# Nanobody mutations against a Pseudomonas Ig-like domain

The target was a bacterial Ig-like domain-containing protein from Pseudomonas.

Target sequence: MKKMTAEKNDLPVPVIIEPAEGATVGRRPLISGTAEPAGDIVEVFKVAGTQLLRATVAADGLWSGALENLATGQHTITAKLVRGNQSSAWSPQRSFTVE

Starting nanobody, numbered sequentially: QVQLQESGGGLVQPGGSLRLSCIASGRTSSINFVGWFRQVPGKERTFVSGIEWNRDIPYYVNSVKGRFTISRDRAKNTVYLQMNSLKPEDTAVYYCAAFVEGSSAYYWGQGTQVTVSS

A model of the two together, with the target as the first chain:
Amino acid sequence: MKKMTAEKNDLPVPVIIEPAEGATVGRRPLISGTAEPAGDIVEVFKVAGTQLLRATVAADGLWSGALENLATGQHTITAKLVRGNQSSAWSPQRSFTVE
Amino acid sequence: QVQLQESGGGLVQPGGSLRLSCIASGRTSSINFVGWFRQVPGKERTFVSGIEWNRDIPYYVNSVKGRFTISRDRAKNTVYLQMNSLKPEDTAVYYCAAFVEGSSAYYWGQGTQVTVSS
Repeated sequence: MKKMTAEKNDLPVPVIIEPAEGATVGRRPLISGTAEPAGDIVEVFKVAGTQLLRATVAADGLWSGALENLATGQHTITAKLVRGNQSSAWSPQRSFTVE
Repeated sequence: QVQLQESGGGLVQPGGSLRLSCIASGRTSSINFVGWFRQVPGKERTFVSGIEWNRDIPYYVNSVKGRFTISRDRAKNTVYLQMNSLKPEDTAVYYCAAFVEGSSAYYWGQGTQVTVSS
């Protein structure tokens, strides 16, 4: 939950498109989505965990990046937009299974 | 091998409404996400709104929230973009695009012109 009183942080929340919710993927899945504006950075994290990747938002609003070898099993990720020292709220979570 | 056909564009005054349709055919069972993008001459195509194919979860860029509504009719493999309170800055060619799970690229329609002018 983001605080509303100390900083006016209206950065748009990114969207995760791929993998689809509940998809089964390989150990190096492509993660993709949308965000605004072009040129800002999307950072993707394991929920309650480490940063998995950073991607630059392309001119059309799309971003993507491949993950490294993930352990087999279920994973849940989230993303935020980063601009300098500011961050957006977290995206809706995305869950998928690695085989 | 997904084919998309847009329709519903036209000329409308500021404050008016249009409903765009995107009919998908071919191997539609593999579609993960359908999005609307728009392009102004001399600029790159930019994302406007999209919908998750299997969960019907809509997404909007901030400039269209509250004015545009995306929906779909699964039986007709059709995605709709209801555009209300149109502004001159919404003038563009609108493209429908489908993202197929596991693909690195979108499948695109031909585009439909939307012109908002007094």

Every structure and binding outcome here came from computation rather than experiment.

## 1. Asn32Leu/Arg55Asp

The nanobody's Asn32, in CDR1, hydrogen-bonded to the backbone of target Ile17 and rested against target Ala20. Its Arg55, in CDR2, touched target Glu21 but also lay near the like-charged target Arg94.

Computed binding went down sharply, so the starting design remained the reference, the best so far. The complex could not be modelled reliably. Leucine's side chain cannot hydrogen-bond, and aspartate might repel Glu21, so either mutation could have hurt.

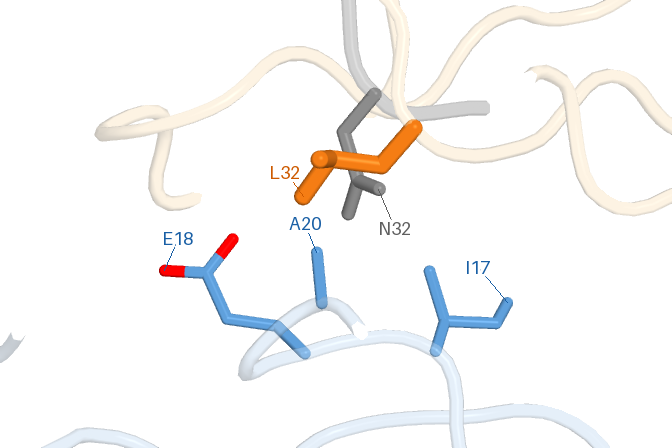
Asn32Leu near target Ile17, Glu18 and Ala20, with the old side chain gray, the new one orange and target residues blue. Here and below, any dashes link polar atoms that lie close in one sampled model; the text follows the consensus of the predictions, so the two can differ.

## 2. Phe33Glu/Gly102Arg

Phe33 in CDR1 lay against target Ile17, while Gly102 in CDR3 hydrogen-bonded through its backbone to target Glu18.

This candidate ranked far worse and had no dependable binding mode. A charge is a poor partner for isoleucine, and replacing glycine may have restricted the loop.

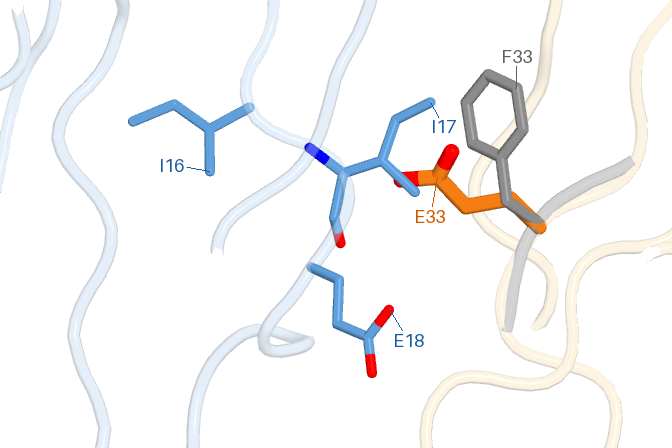
Phe33Glu laid onto the reference pose, with target Ile16, Ile17 and Glu18.

## 3. Glu52Asn/Ser103Pro

Glu52 in CDR2 formed a salt bridge with target Arg94, and Ser103 in CDR3 grazed target Glu18.

Predicted affinity fell steeply, and the nanobody's placement became uncertain. Neutral asparagine cannot keep a salt bridge, though proline could also have distorted CDR3.

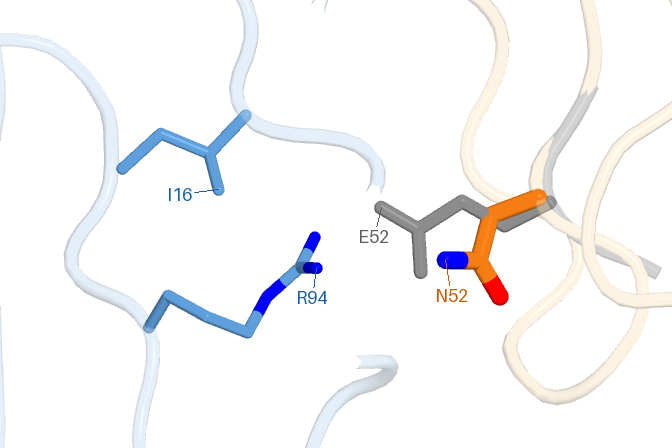
Glu52Asn laid onto the reference pose, with target Ile16 and Arg94.

## 4. Phe33Leu/Glu101Asp

Phe33 covered target Ile17, and Glu101 in CDR3 sat near another acid, target Glu18.

The pair was far inferior by the score, with no trustworthy geometry to inspect. Leucine may have offered Ile17 too little surface, while aspartate retained the negative charge.

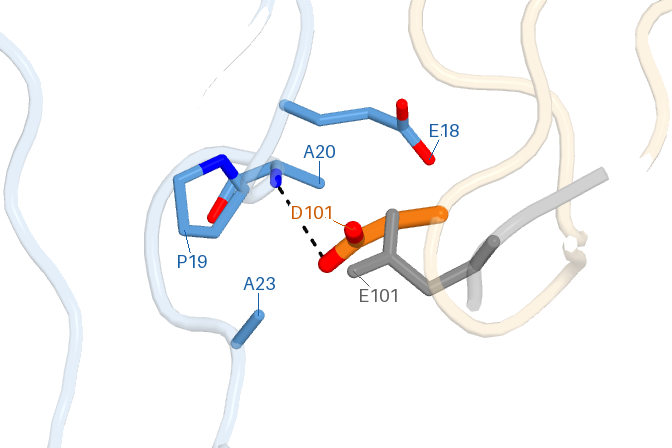
Glu101Asp with target Glu18, Pro19, Ala20 and Ala23.

## 5. Glu52Tyr/Phe99Tyr

Glu52 was the partner of target Arg94, and Phe99 in CDR3 only brushed target Ile17.

Computed binding dropped a long way, and no clear arrangement emerged. Trading the acid for a bulky neutral ring was a plausible cause, although the added hydroxyl at 99 could have contributed.

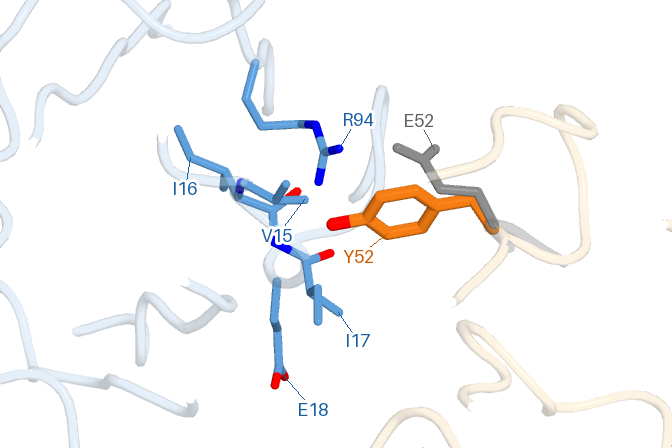
Glu52Tyr laid onto the reference pose, with target Val15, Ile17, Glu18 and Arg94.

## 6. Glu52Asp/Ser103Thr

These mutations shortened the acid paired with target Arg94 and added a methyl group to the serine at the fringe of target Glu18.

The candidate ranked much worse, and its docking was unreliable. Since the charge was preserved, glutamate's reach may have mattered, but threonine's effect was not separated.

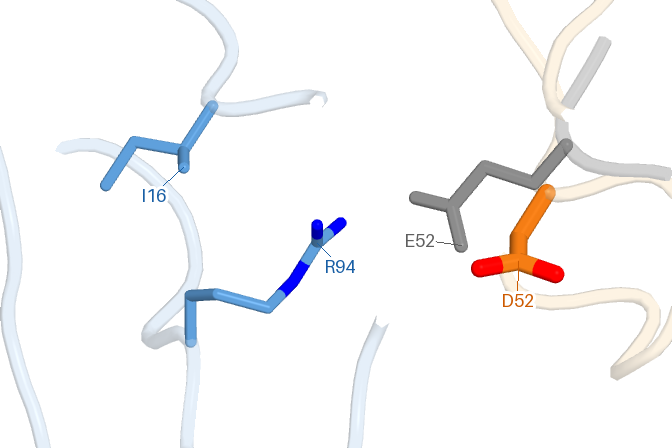
Glu52Asp with target Ile16 and Arg94.

## 7. Asn32Tyr/Tyr106Lys

Asn32 held the backbone of target Ile17 and touched target Ala20. Tyr106 in CDR3 had no lasting contact with the target.

Predicted affinity rose greatly, and this became the reference, carrying both mutations forward. Tyr32 spread across target Ile17, Glu18 and Ala20 and hydrogen-bonded to Glu18. Lys106 stayed clear of the target. In CDR3, Gly102 lost its bond to Glu18, and Glu101 no longer sat near that like charge.

The ring's broader coverage and the relieved repulsion could both have helped, though an indirect contribution from Lys106 could not be excluded.

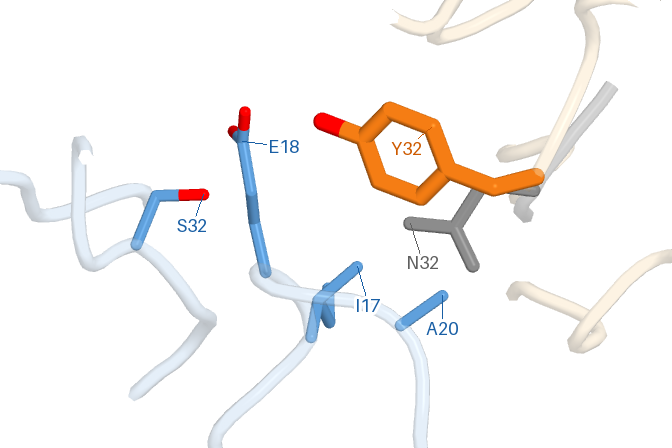
Asn32Tyr with target Ile17, Glu18, Ala20 and Ser32.

## 8. Glu52Asn/Glu101Tyr

In the new reference, Glu52 still paired with target Arg94, whereas Glu101 had no consistent partner.

Computed binding went down heavily, leaving no credible model of the complex. As in candidate 3, losing the salt bridge was the more obvious suspect.

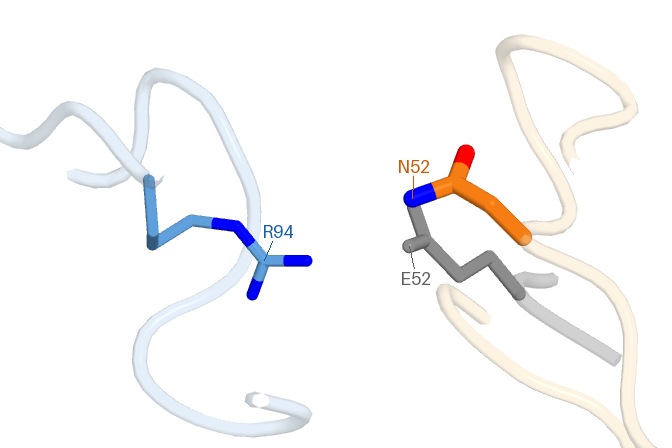
Glu52Asn with target Arg94.

## 9. Tyr59Asp/Phe99Leu

Tyr59 in CDR2 leaned on target Val15, and Phe99 now lay against target Leu62.

By the score, this was far inferior, and the binding mode was unresolved. Both mutations removed aromatic rings from hydrophobic partners, which probably cost buried surface.

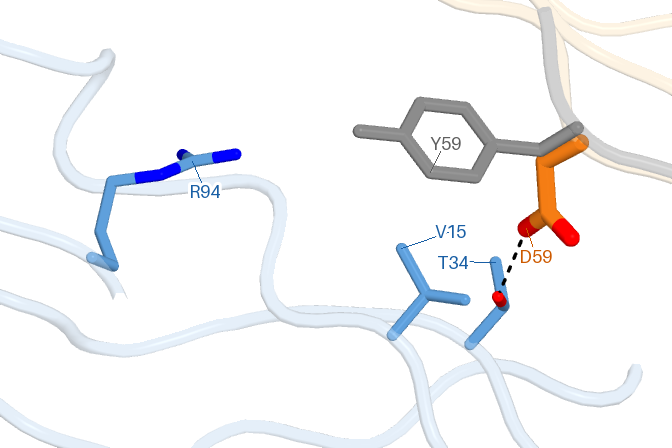
Tyr59Asp with target Val15, Thr34 and Arg94.

## 10. Tyr32Asn/Glu52Asp

Tyr32 spanned target Ile17, Glu18 and Ala20, with a hydrogen bond to Glu18. Glu52 bridged to target Arg94.

The candidate ranked far worse. Asn32 reached only Ala20, while Asp52 kept the salt bridge and Phe99 picked up target Ile17. Aspartate could therefore reach Arg94 in this model, making the shrunken contact at 32 the more visible explanation.

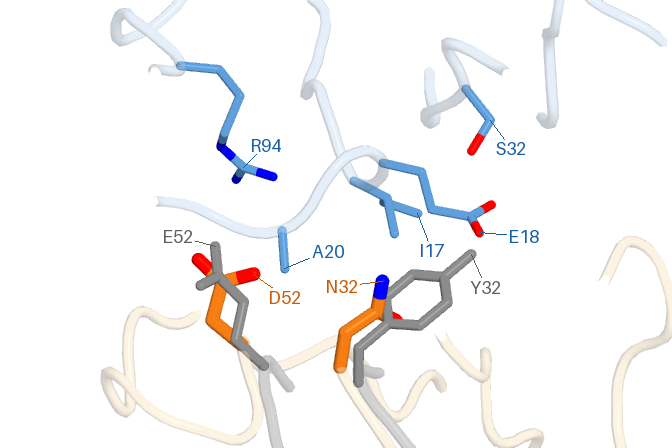
Tyr32Asn/Glu52Asp with target Ile17, Glu18, Ala20 and Arg94.

## 11. Tyr32Lys/Arg55Asp

Tyr32 covered target Ile17, Glu18 and Ala20, and Arg55 lay against target Glu21, near target Arg94.

Predicted affinity fell sharply, with no convincing fit. The new charges might have complemented Glu18 and Arg94, but any benefit was apparently outweighed by losing the ring or bringing an acid toward Glu21.

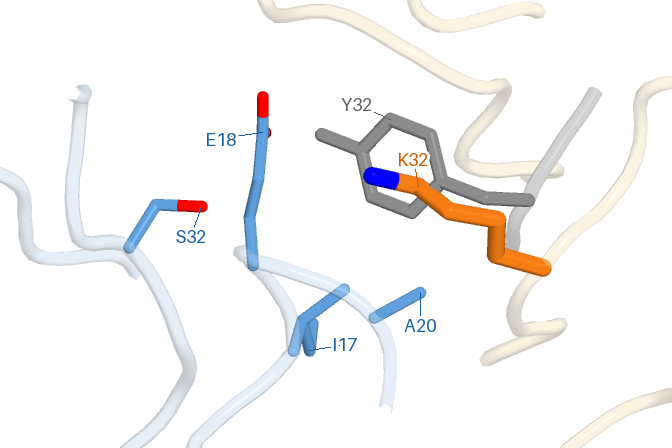
Tyr32Lys with target Ile17, Glu18, Ala20 and Ser32.

## 12. Tyr32Ile/Arg55Tyr

The same positions changed again: the ring bonded to target Glu18 and the arginine touching target Glu21.

Computed binding went far down. Ile32 retained contact with target Ile17, Glu18 and Ala20 but made no hydrogen bond. Tyr55 hardly reached Glu21, and Phe99 gained target Ile17. Poorer coverage at either mutated position may have outweighed removing the repulsion between Arg55 and target Arg94.

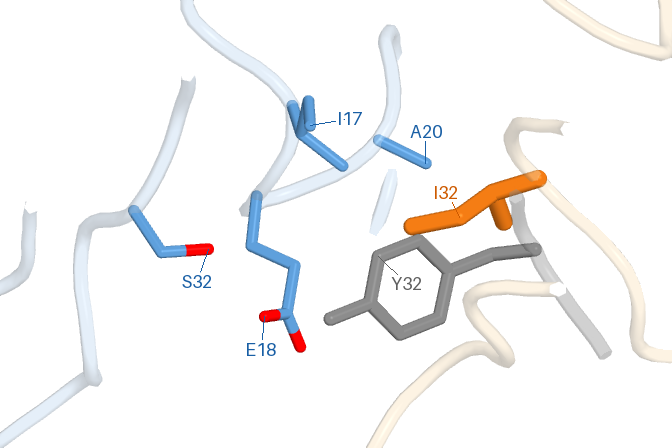
Tyr32Ile with target Ile17, Glu18, Ala20 and Ser32.

## 13. Tyr32Met/Phe99Tyr

Tyr32 sat over target Ile17, Glu18 and Ala20, and Phe99 met target Leu62.

This pair ranked much worse, and its orientation on the target was doubtful. Flexible methionine may have been a poor substitute for a flat ring, or the hydroxyl at 99 may have been unwelcome near leucine.

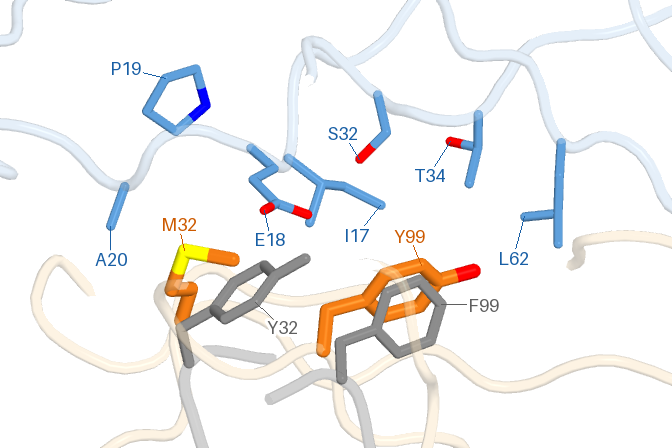
Tyr32Met/Phe99Tyr with target Ile17, Glu18, Ala20 and Leu62.

## 14. Tyr32Asn/Glu52His

Tyr32 hydrogen-bonded to target Glu18 and touched target Ile17 and Ala20, while Glu52 countered the charge of target Arg94.

The result was far inferior by the score. Unlike candidate 10, which also carried Asn32, it could not be placed reliably. That difference suggested a preference for an acid at 52.

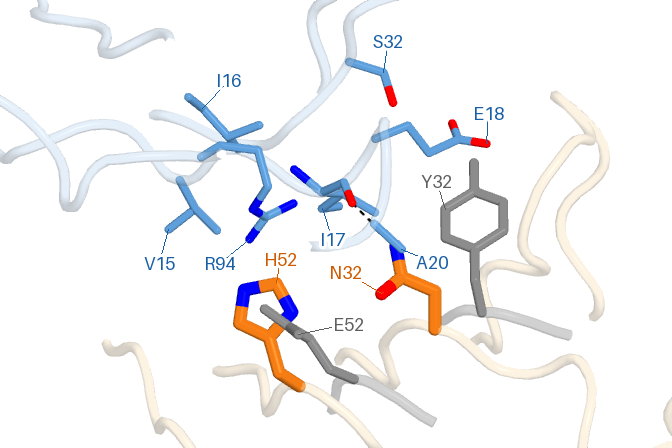
Tyr32Asn/Glu52His with target Ile17, Glu18, Ala20 and Arg94.

## 15. Phe33Ile/Tyr59Asp

Phe33 and Tyr59 rested on target Ile17 and Val15, respectively, along one strand.

Predicted affinity fell a great deal, and no dependable structure resulted. Smaller side chains, one of them charged, probably covered this hydrophobic stretch poorly.

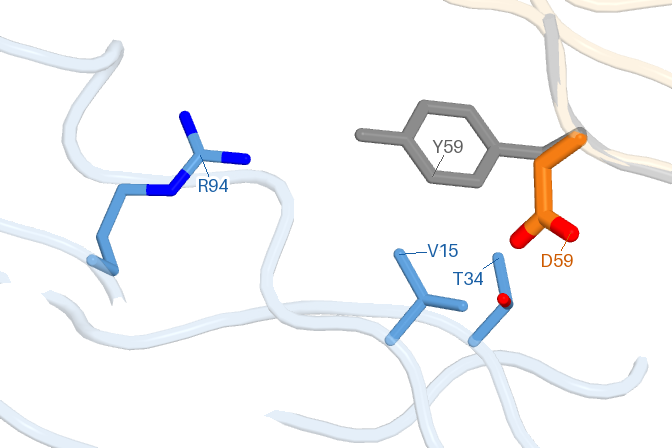
Tyr59Asp laid onto the reference pose, with target Val15, Thr34 and Arg94.

## 16. Ile57Lys/Lys106Arg

Neither Ile57 in CDR2 nor Lys106 in CDR3 touched the target consistently.

The candidate ranked far worse. The new side chains also stayed off the target, and Phe99 gained contact with target Ile17. The contacts did not explain the loss.

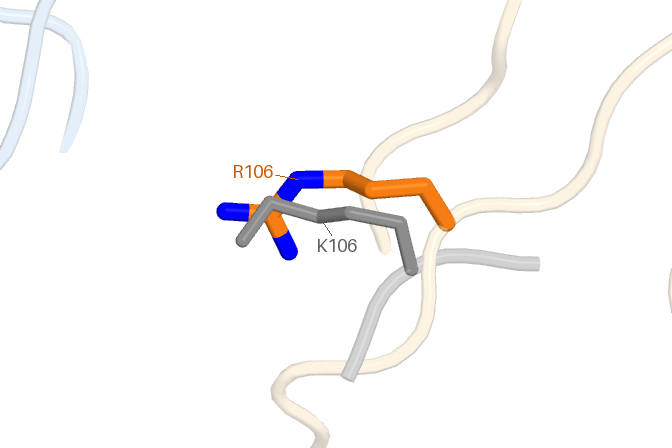
Lys106Arg, with no target residue close enough to be drawn.

## 17. Tyr32Phe/Tyr59Phe

Each mutation removed a hydroxyl, one from the ring bonded to target Glu18 and one from the ring against target Val15.

Computed binding went down substantially. Phe32 still touched target Ile17, Glu18 and Ala20, without the hydrogen bond, and Phe59 stayed on Val15. Phe99 switched from target Leu62 to Ile17. At least one hydroxyl seemed to matter, perhaps by bonding or by positioning its ring, but the pair could not show which.

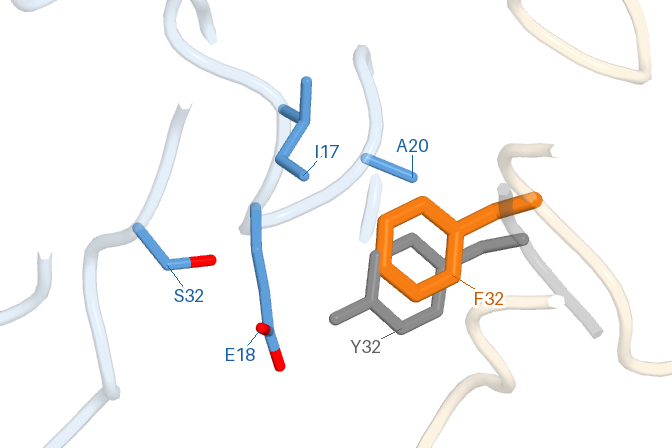
Tyr32Phe with target Ile17, Glu18, Ala20 and Ser32.

## 18. Tyr32Arg/Phe33Tyr

Both CDR1 rings lay on target Ile17, with Tyr32 extending to target Glu18 and Ala20.

Predicted affinity fell markedly, and the modelled complex was too uncertain to interpret. As with lysine, a positive charge at 32 brought no evident benefit, although the hydroxyl at 33 might also have disturbed the fit.

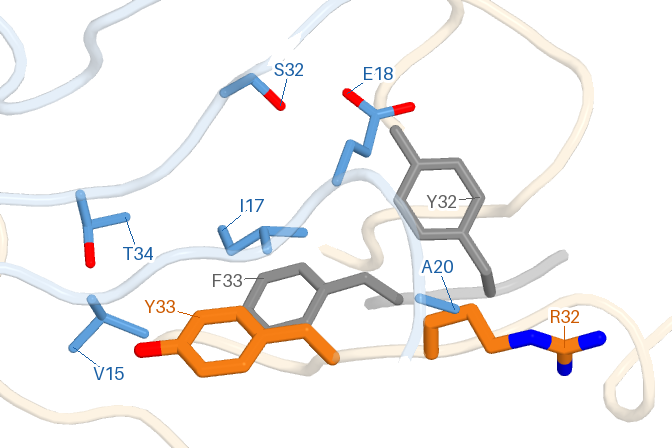
Tyr32Arg/Phe33Tyr with target Val15, Ile17, Glu18 and Ala20.

## 19. Phe99Trp/Ser103Thr

Phe99 rested against target Leu62, and Ser103 had no regular target contact.

This candidate ranked better and became the reference. Trp99 lay on target Ile17 instead of Leu62, while Thr103 stayed off the target. Tyr32 kept target Ile17 and Ala20, but no longer showed its Glu18 contact.

The larger indole may have covered Ile17 more fully. Merely reaching that residue was not enough, since Phe99 did so in several inferior candidates. Threonine's share of the gain remained unknown.

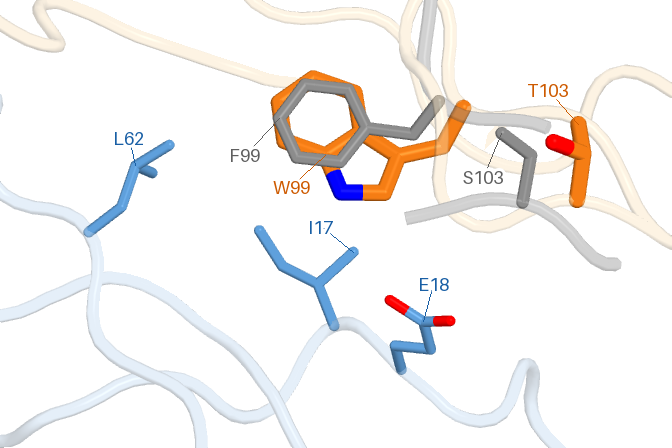
Phe99Trp/Ser103Thr with target Ile17, Glu18 and Leu62.

## The resulting design

Candidate 19 was the best overall, carrying Asn32Tyr/Phe99Trp/Ser103Thr/Tyr106Lys. It ranked far better than the starting nanobody, and its interface was predicted with confidence.

Final sequence: QVQLQESGGGLVQPGGSLRLSCIASGRTSSIYFVGWFRQVPGKERTFVSGIEWNRDIPYYVNSVKGRFTISRDRAKNTVYLQMNSLKPEDTAVYYCAAWVEGTSAKYWGQGTQVTVSS

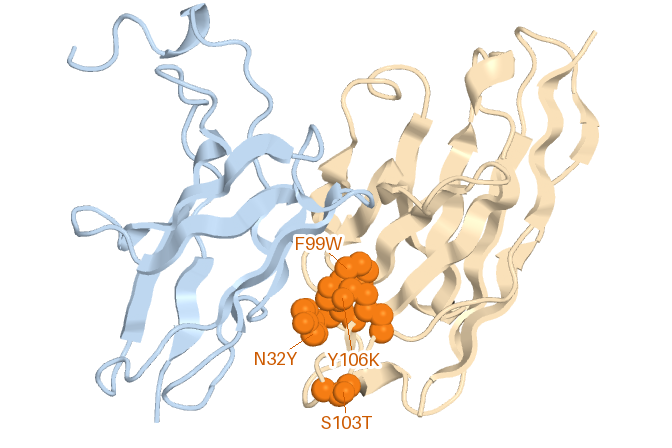
The whole final complex, with the target pale blue, the nanobody pale orange and side chains differing from the start as orange spheres.

## What this target wants from a binder

Mutations came in pairs, so these preferences are inferences. The predictions favored aromatic coverage of the target's exposed hydrophobic strand: nanobody Tyr32, Phe33 and Trp99 around target Ile17, and Tyr59 on target Val15. Tyrosine was favored at 32, where it also reached target Ala20, though the final design did without its bond to target Glu18.

They also favored keeping Glu52 paired with target Arg94 and Arg55 against target Glu21. The framework supplied further contacts that were never varied: Phe37 with target Leu62, Phe47 with target Thr34 and the backbone of target Asp60, and Val61 and Asn62 with target Glu36.

The predictions argued against smaller or charged replacements for the aromatic residues, against losing the acid at 52, and against an acid at 55. Even conservative swaps and mutations away from the target accompanied large losses in computed binding, so neither should be assumed harmless.